Designing a minibinder against an AraC-family transcriptional regulator

The target was an AraC-family transcriptional regulator from an unclassified Imperialibacter, and the sequence used may be just one domain of it.

Target sequence: MEQKYQIQIKGMVCDRCILFVKTKLEQMGFIVQKISLGSVRINKSLTPAEQSQLEEILSEADLQVISSRQHKLISQVKSVIHQALESNYHYGAPMKFSKQISESLGLNYSSISKLFSEHEGITLEQYFISIRIEKVKNLLTSSTLSATEIAYMTGYSSVNHMSHQFKEHQGHAPTFFRKAIPEMLNATCS

Starting binder, 66 residues: SYERIKAEVAQMSDAELKREFARLYAELQERLKNPNPSPEDAARREELRDYLWAIMEILAERARQQ

The two are predicted to dock like this:
């Protein structure tokens, strides 16, 4: 019921876009019950003709309707990634990203990856790397763990792999930031 | 959000940032002594990490402009 009345809109990222969408839906005869960045809820479902009309209108502003099924699948992929990285806090074997996702969703990885890229604008691998790098950043600020311990806790195959990928993402190797923390703490001792 | 934290941090001088870093770092280390955080404490720990990282990023950026 709620999914029939809720529309996900890619590209609705500013107040001007919100006003545009609200105005156009009201002109089509709908009551906008709630609208925020990326999402709008209306009082009744769209007929196929109304959906085609809305899609055409939104394309004028570089906005796209996202199906609720595709949105749900993308959310599930992100959830699997976060859960997998959280469960890999123990010293252990490196995690296989693609295997975890296909097993958790029961779908072909190639199909999931294509859908993700089409709707997120970045690859699934890039998204996974970004979340993994966030975890490395958290461990750098939350602990005195060695680079080796951090690499194992975050599922990297080696310290060198972690350092290279981290530097590509953050501009510096983890050791740069590890050294910066004591310097900042010592600056307050004067 | 992280964007709001970055905007707040960008308003501070290098000296203010370093003092704030030390204060927030100490709070985080104290909280981490408890291995079983409440949901509220876990959320505060994440907020502290965001501040610490934003401070390190802005100071590193300012140093490159020297």
């Amino acid at each position: 019921m709620e999914q029939k009345y809720q529309i996900q809109i890619k590209g609705m990222v500013c107040d001007r876009c919100i006003l545009f969408v609200k105005t156009k839906l009201e002109q089509m005869g709908f009551i906008v019950q709630k609208i925020s960045l990326g999402s709008v809820r209306i009082n009744k479902s769209l007929t196929p003709a109304e959906q085609s009309q809305l899609e055409e209108i939104l394309s004028e502003a570089d906005l796209q309707v996202i199906s609720s099924r595709q949105h749900k699948l993308i959310s599930q992929v992100k959830s699997v990634i976060h859960q997998a990285l959280e469960s890999n806090y123990h010293y252990g074997a490196p995690m296989k990203f693609s295997k975890q996702i296909s097993e958790s969703l029961g779908l072909n990885y190639s199909s999931i990856s294509k859908l993700f890229s089409e709707h997120e604008g970045i690859t699934l691998e890039q998204y996974f790397i970004s979340i993994r790098i966030e975890k490395v950043k958290n461990l750098l600020t939350s602990s005195t763990l060695s680079a080796t311990e951090i690499a194992y806790m975050t599922g990297y195959s080696s310290v060198n792999h972690m350092s290279h990928q981290f530097k590509e993402h953050q501009g510096h190797a983890p050791t740069f930031f590890r050294k910066a923390i004591p310097e900042m703490l010592n600056a307050t001792c004067s | 959000s992280y964007e709001r934290i970055k905007a707040e941090v960008a308003q501070m001088s290098d000296a203010e940032l370093k003092r704030e870093f030390a204060r927030l770092y100490a709070e985080l280390q104290e909280r981490l002594k408890n291995p079983n955080p409440s949901p509220e404490d876990a959320a505060r720990r994440e907020e502290l990490r965001d501040y610490l990282w934003a401070i390190m990023e802005i100071l590193a950026e300012r140093a490159r402009q020297q």

The site was mostly helical, with target residues E134 to S142 on one side and F166 to T188 on the other. The binder faced it with helices 2 and 3. Each design made one swap in the parent sequence, the best so far, and was compared with it. Every structure and effect described here was computed, and none was confirmed by experiment.

1. With K18R, the predicted complex seemed more loosely bound. The binder's K18, on helix 2, had rested against target A187, and with arginine there was no reliable pose. The positive charge was preserved, so the broader tip of arginine may have fitted poorly. The parent kept K18.

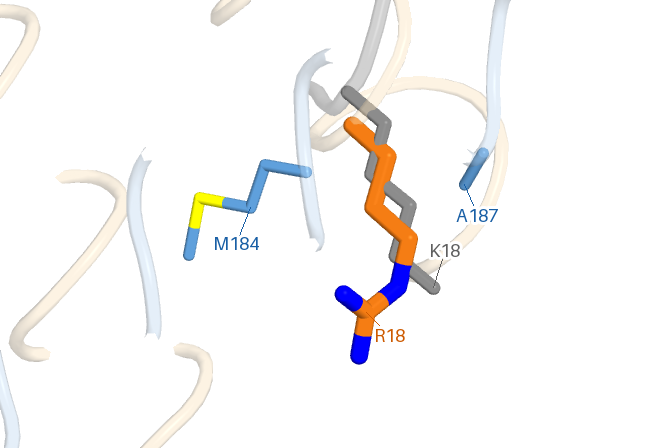
K18R near target M184 and A187, with the old side chain gray, the new one orange and target residues blue. The close-ups each come from a single predicted structure, whose polar contacts are dashed; some don't hold up in repeat predictions, and the text doesn't count them.

2. Owing to M56Q, the modelled complex weakened sharply. The binder's M56, on helix 3, had nestled among target F177, I181 and M184, and the variant could not be placed with confidence. Glutamine is similar in size to methionine, but its amide needs hydrogen-bond partners, which this oily patch probably could not supply. M56 stayed.

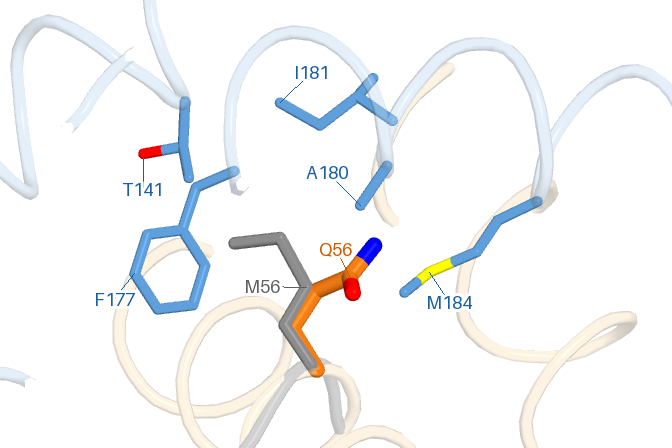
M56Q, laid onto the earlier design's pose, with target T141, F177, A180, I181 and M184.

3. For A22V, the predicted effect on binding was about neutral. On binder helix 2, alanine had touched target T188, and valine reached L185 as well. However, the binder's L52 left target T141, and its D50 came near the like-charged target E134. Gains and losses may have cancelled, and the swap was not kept.

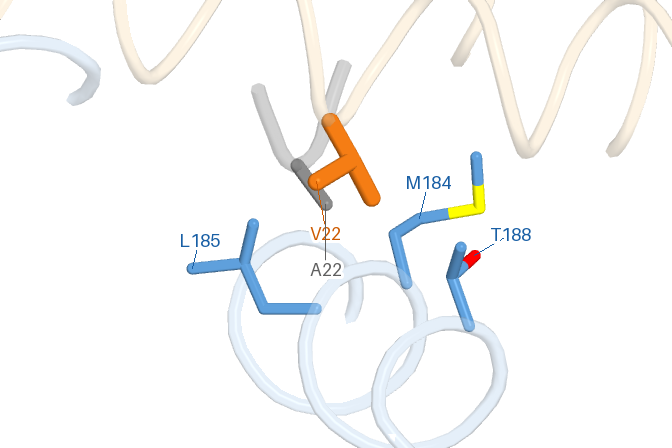
A22V beside target M184, L185 and T188.

4. With R19L, the modelled complex seemed about as tightly bound as before. The binder's R19, on helix 2, had only grazed target T188, and leucine found no lasting partner, so there was apparently little to lose. The parent was unchanged.

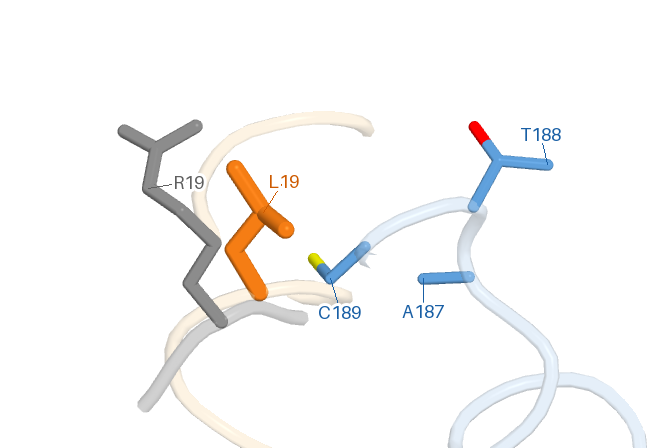
R19L with target A187, T188 and C189.

5. Owing to A63E, the predicted complex strengthened. Neither alanine nor glutamate at this position, late in binder helix 3, touched the target consistently, so the contacts did not explain the gain. An influence on the helix or on longer-range electrostatics was only a possibility. A63E entered the parent sequence.

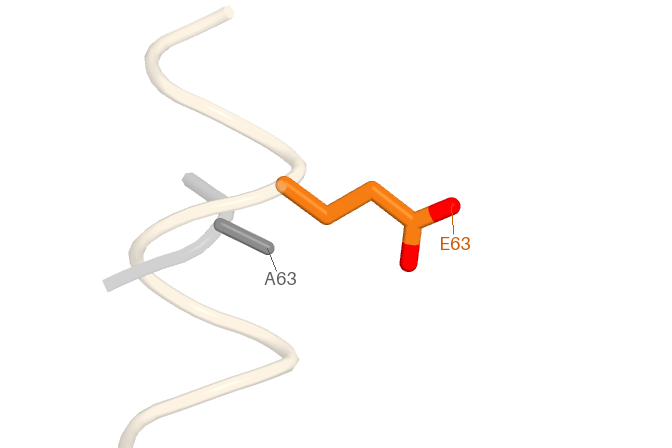
A63E, with no target residue close enough to be drawn.

6. For A22V, now on the parent carrying E63, the predicted effect was unfavorable. Valine again added target L185 to the T188 contact, and binder D50 again approached target E134. This time the binder's L28 left target T141, and its R49 lost a hydrogen bond to target S142. The bulkier residue may have nudged the binder at a cost elsewhere, so A22 stayed.

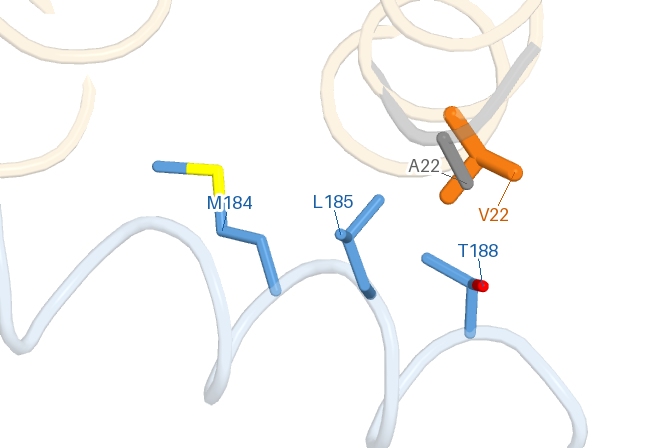
A22V in the E63 background, beside target M184, L185 and T188.

7. With L28E, the predicted complex seemed far more loosely bound. In this parent, L28 of binder helix 2 had leaned on target T141, while glutamate left the pose uncertain. A plausible cause was the cost of placing a negative charge where it would be partly shielded from water. The swap was dropped.

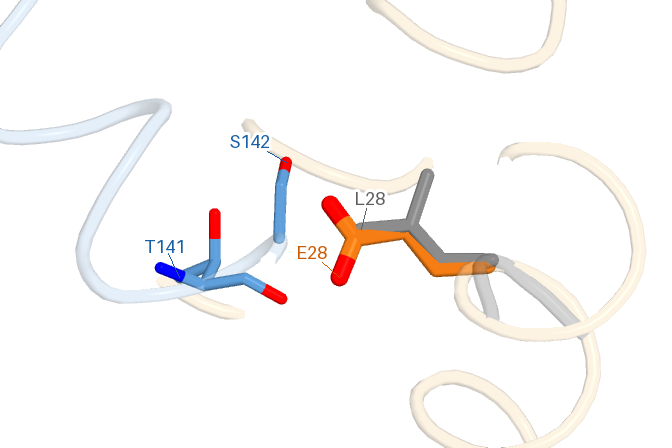
L28E, laid onto the earlier design's pose, with target T141 and S142.

8. Owing to K18E, the modelled complex weakened. The binder's lysine had only brushed target M184, A187 and T188, yet glutamate gave no dependable pose. Since arginine had also fared worse, charge alone seemed an insufficient explanation, and lysine's slender, flexible chain may have mattered. K18 was retained.

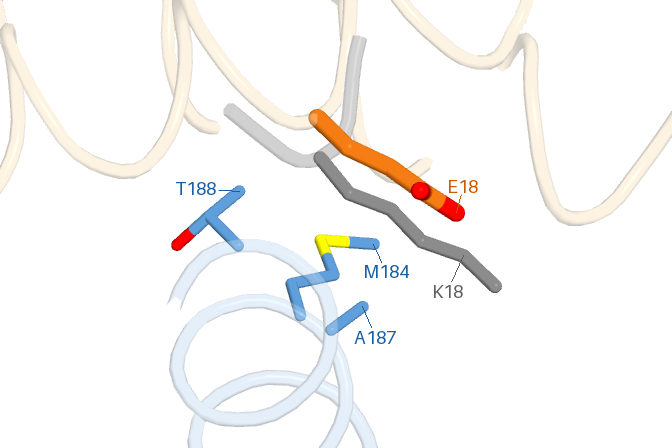
K18E near target M184, A187 and T188.

9. For E46K, the predicted effect on binding was favorable. Neither residue, on binder helix 3, held a steady contact with the target. Elsewhere, the binder's W53 gained a hydrogen bond to the backbone of target K137, while its L28 slipped off target T141. Reversing the charge may have suited the neighborhood of target E134, though no direct pairing appeared in this model. E46K joined A63E in the parent.

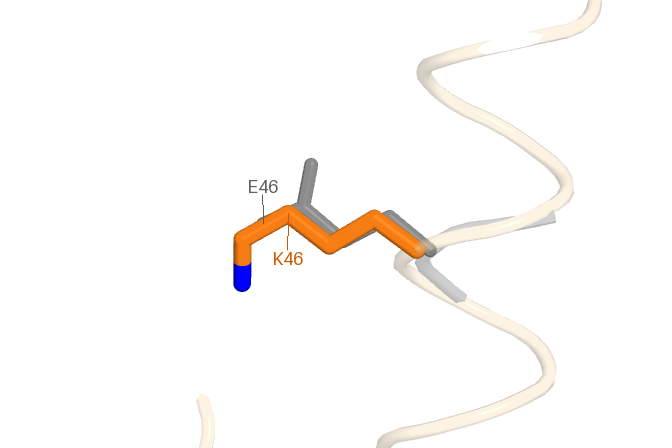
E46K, with no target residue near enough to be shown.

10. With A22N, the modelled complex seemed much more loosely bound. The binder's alanine had lightly touched target L185 and T188. Asparagine pressed against L185 and hydrogen-bonded to the backbone of M184, while binder L52 lost target T141. The new bond probably did not repay the cost of a larger, polar group against a largely nonpolar surface. Alanine remained.

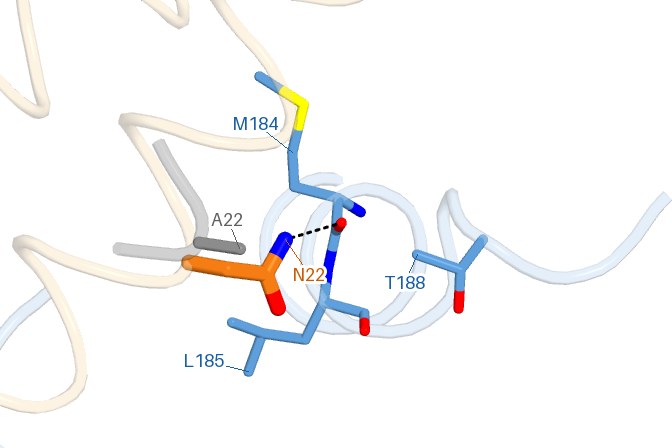
A22N beside target M184, L185 and T188.

11. Owing to L28T, predicted binding changed little. The binder's leucine only skimmed target T141 in this parent, and threonine made no persistent contact. Binder R49 gained a hydrogen bond to target N138, while binder R64 lost one to target H172. Leucine's contact looked dispensable, but the swap brought no advantage and was not adopted.

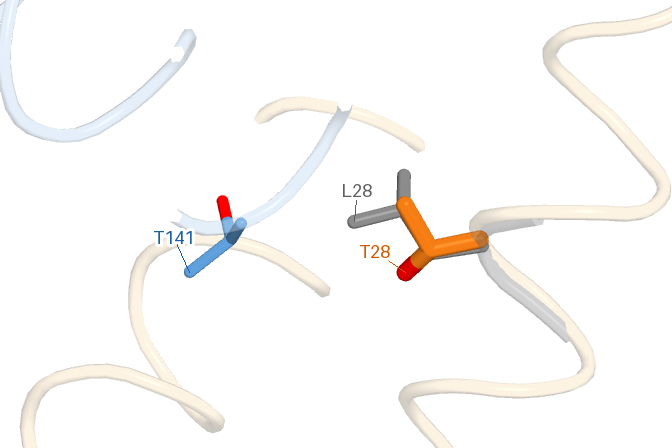
L28T next to target T141.

12. For L28S, the predicted effect was again about neutral. Serine gave up the faint contact with target T141, binder R49 again bonded to target N138, and binder L52 left T141. Small, uncharged polar residues were thus tolerated here, suggesting that glutamate's problem had been its charge or length. The parent kept L28.

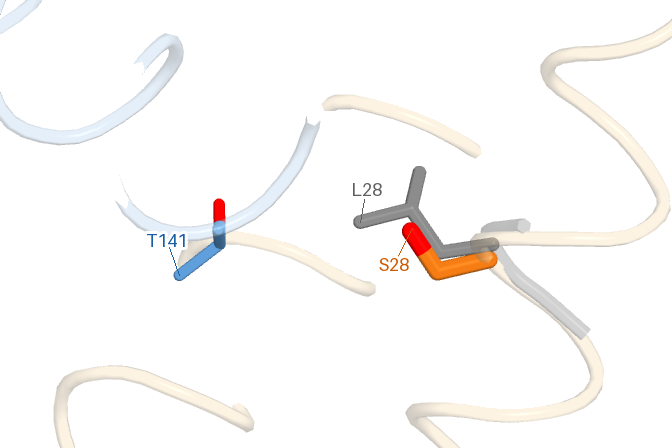
L28S next to target T141.

13. With A60L, the predicted complex seemed about as tightly bound as its parent. On binder helix 3, alanine had met target F176, and leucine extended to F177 too. Binder L28 regained target T141, but binder M56 lost F177 and binder R64 lost its bond to target H172. Leucine seemed to take over a neighbor's contact for no net gain, and A60 stayed.

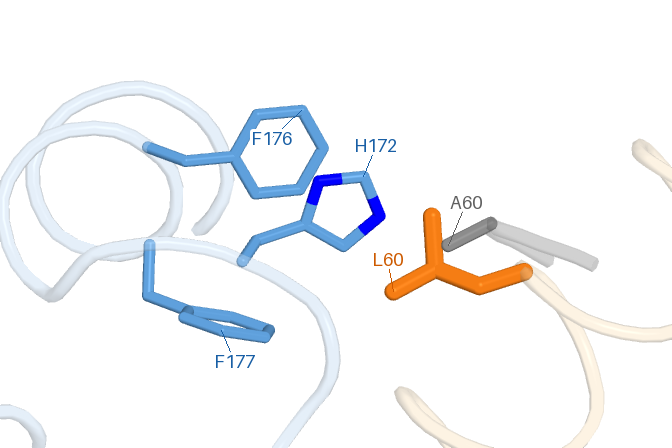
A60L with target H172, F176 and F177.

14. Owing to R19K, the modelled complex became neither clearly stronger nor weaker. Lysine, like the binder's original arginine, made only glancing contact with target T188. Together with the leucine result, this suggested a peripheral position largely indifferent to charge. The swap was not carried forward.

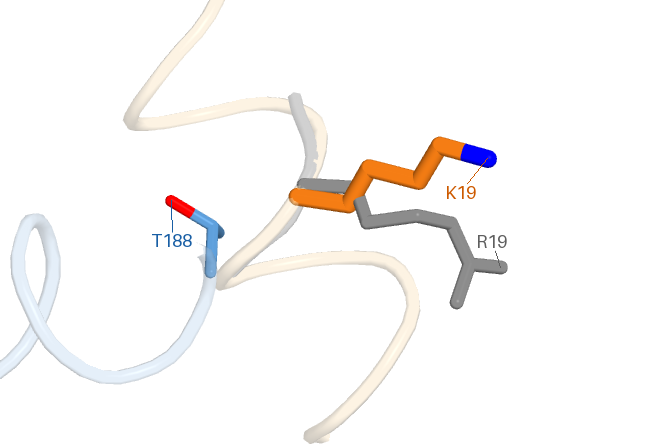
R19K near target T188.

15. For F21L, the predicted effect on binding was strongly unfavorable. The ring of F21, on binder helix 2, had lain across target I181, M184 and L185, and with leucine no trustworthy pose emerged. Leucine is hydrophobic too, so the patch probably needed the size and flat face of the ring. F21 was kept.

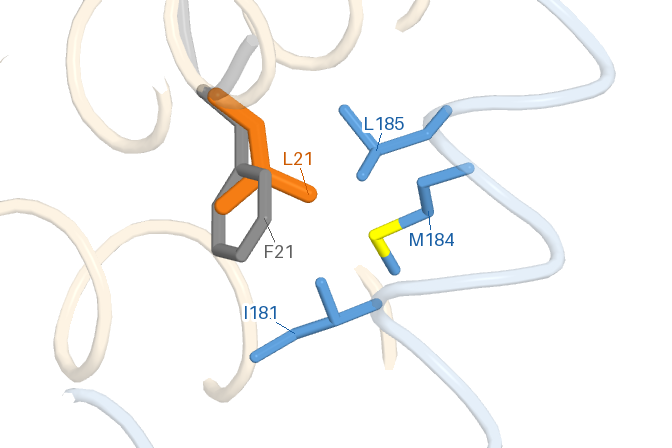
F21L against target I181, M184 and L185.

16. With W53F, the predicted complex seemed more tightly bound. On binder helix 3, tryptophan had sat among target K137, L140, T141, F166 and F177, hydrogen-bonding to the K137 backbone. Phenylalanine kept all that packing without the bond. The binder's K18, L28 and K46 settled against target M184, T141 and E134, respectively, while its L52 lost T141 and its R64 lost H172. The smaller ring may have let the helices seat better. W53F entered the parent.

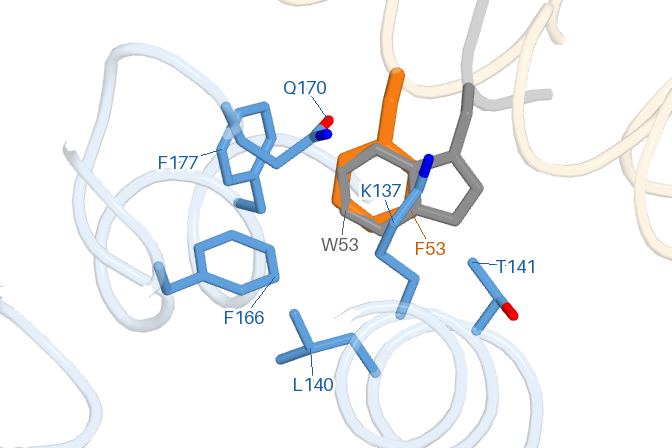
W53F among target K137, L140, T141, F166, Q170 and F177.

17. Owing to R49H, the modelled complex weakened greatly. R49, on binder helix 3, had formed a salt bridge with target E134 and lain along K137 and N138. Histidine touched N138 and hydrogen-bonded to T141, but the salt bridge was gone, and binder A22 and K46 lost target T188 and E134, respectively. Shorter and mostly uncharged, histidine probably could not replace arginine's charge pairing. R49 stayed.

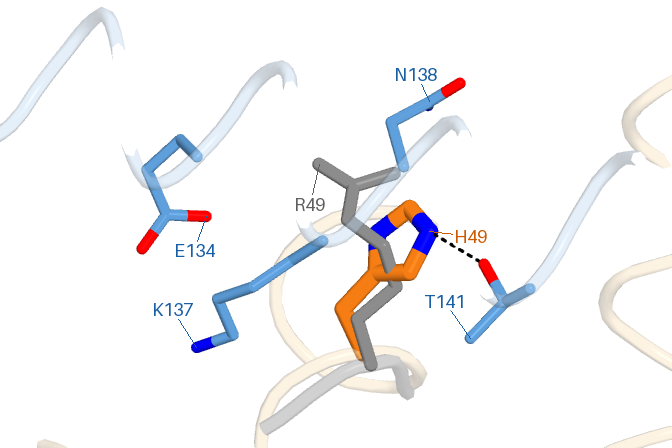
R49H with target E134, K137, N138 and T141.

The best design overall carried E46K/W53F/A63E. It had a confidently modelled interface and was predicted to bind far better than the starting sequence.

Final sequence: SYERIKAEVAQMSDAELKREFARLYAELQERLKNPNPSPEDAARRKELRDYLFAIMEILAERERQQ

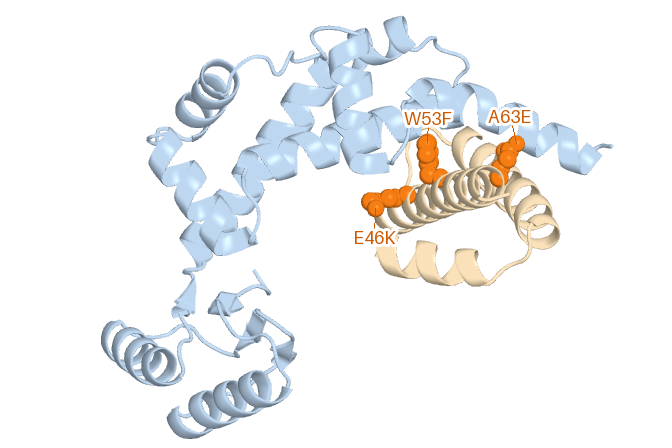
The whole final complex, with the target pale blue, the binder pale orange and the side chains that differ from the start as orange spheres.

So what did this target want from a binder? The predictions favored a hydrophobic center: an aromatic ring at binder position 21 over target I181, M184 and L185, methionine at 56 against target F177, A180 and I181, and phenylalanine over tryptophan at 53, beside target L140, F166 and F177. Binder Y25, L59, Q29 and L32 added further contacts, but were never varied.

Next to that center, the predictions favored positive charge facing target E134. In the final model, binder K46 and R49 both formed salt bridges with it, while binder D50, though close to that same negative charge, paired with target K137. At the margins, they favored lysine at binder position 18, a small alanine at 22 and, for unexplained reasons, glutamate at 63. Positions 19 and 60 tolerated the swaps tried, and 28 accepted small uncharged residues.

The predictions argued against polar amides at binder positions 22 and 56, glutamate at 18 or 28, and even the seemingly mild swaps K18R, F21L and R49H. An extra contact or hydrogen bond was no guarantee of better predicted binding, and it often came with a loss elsewhere on the interface.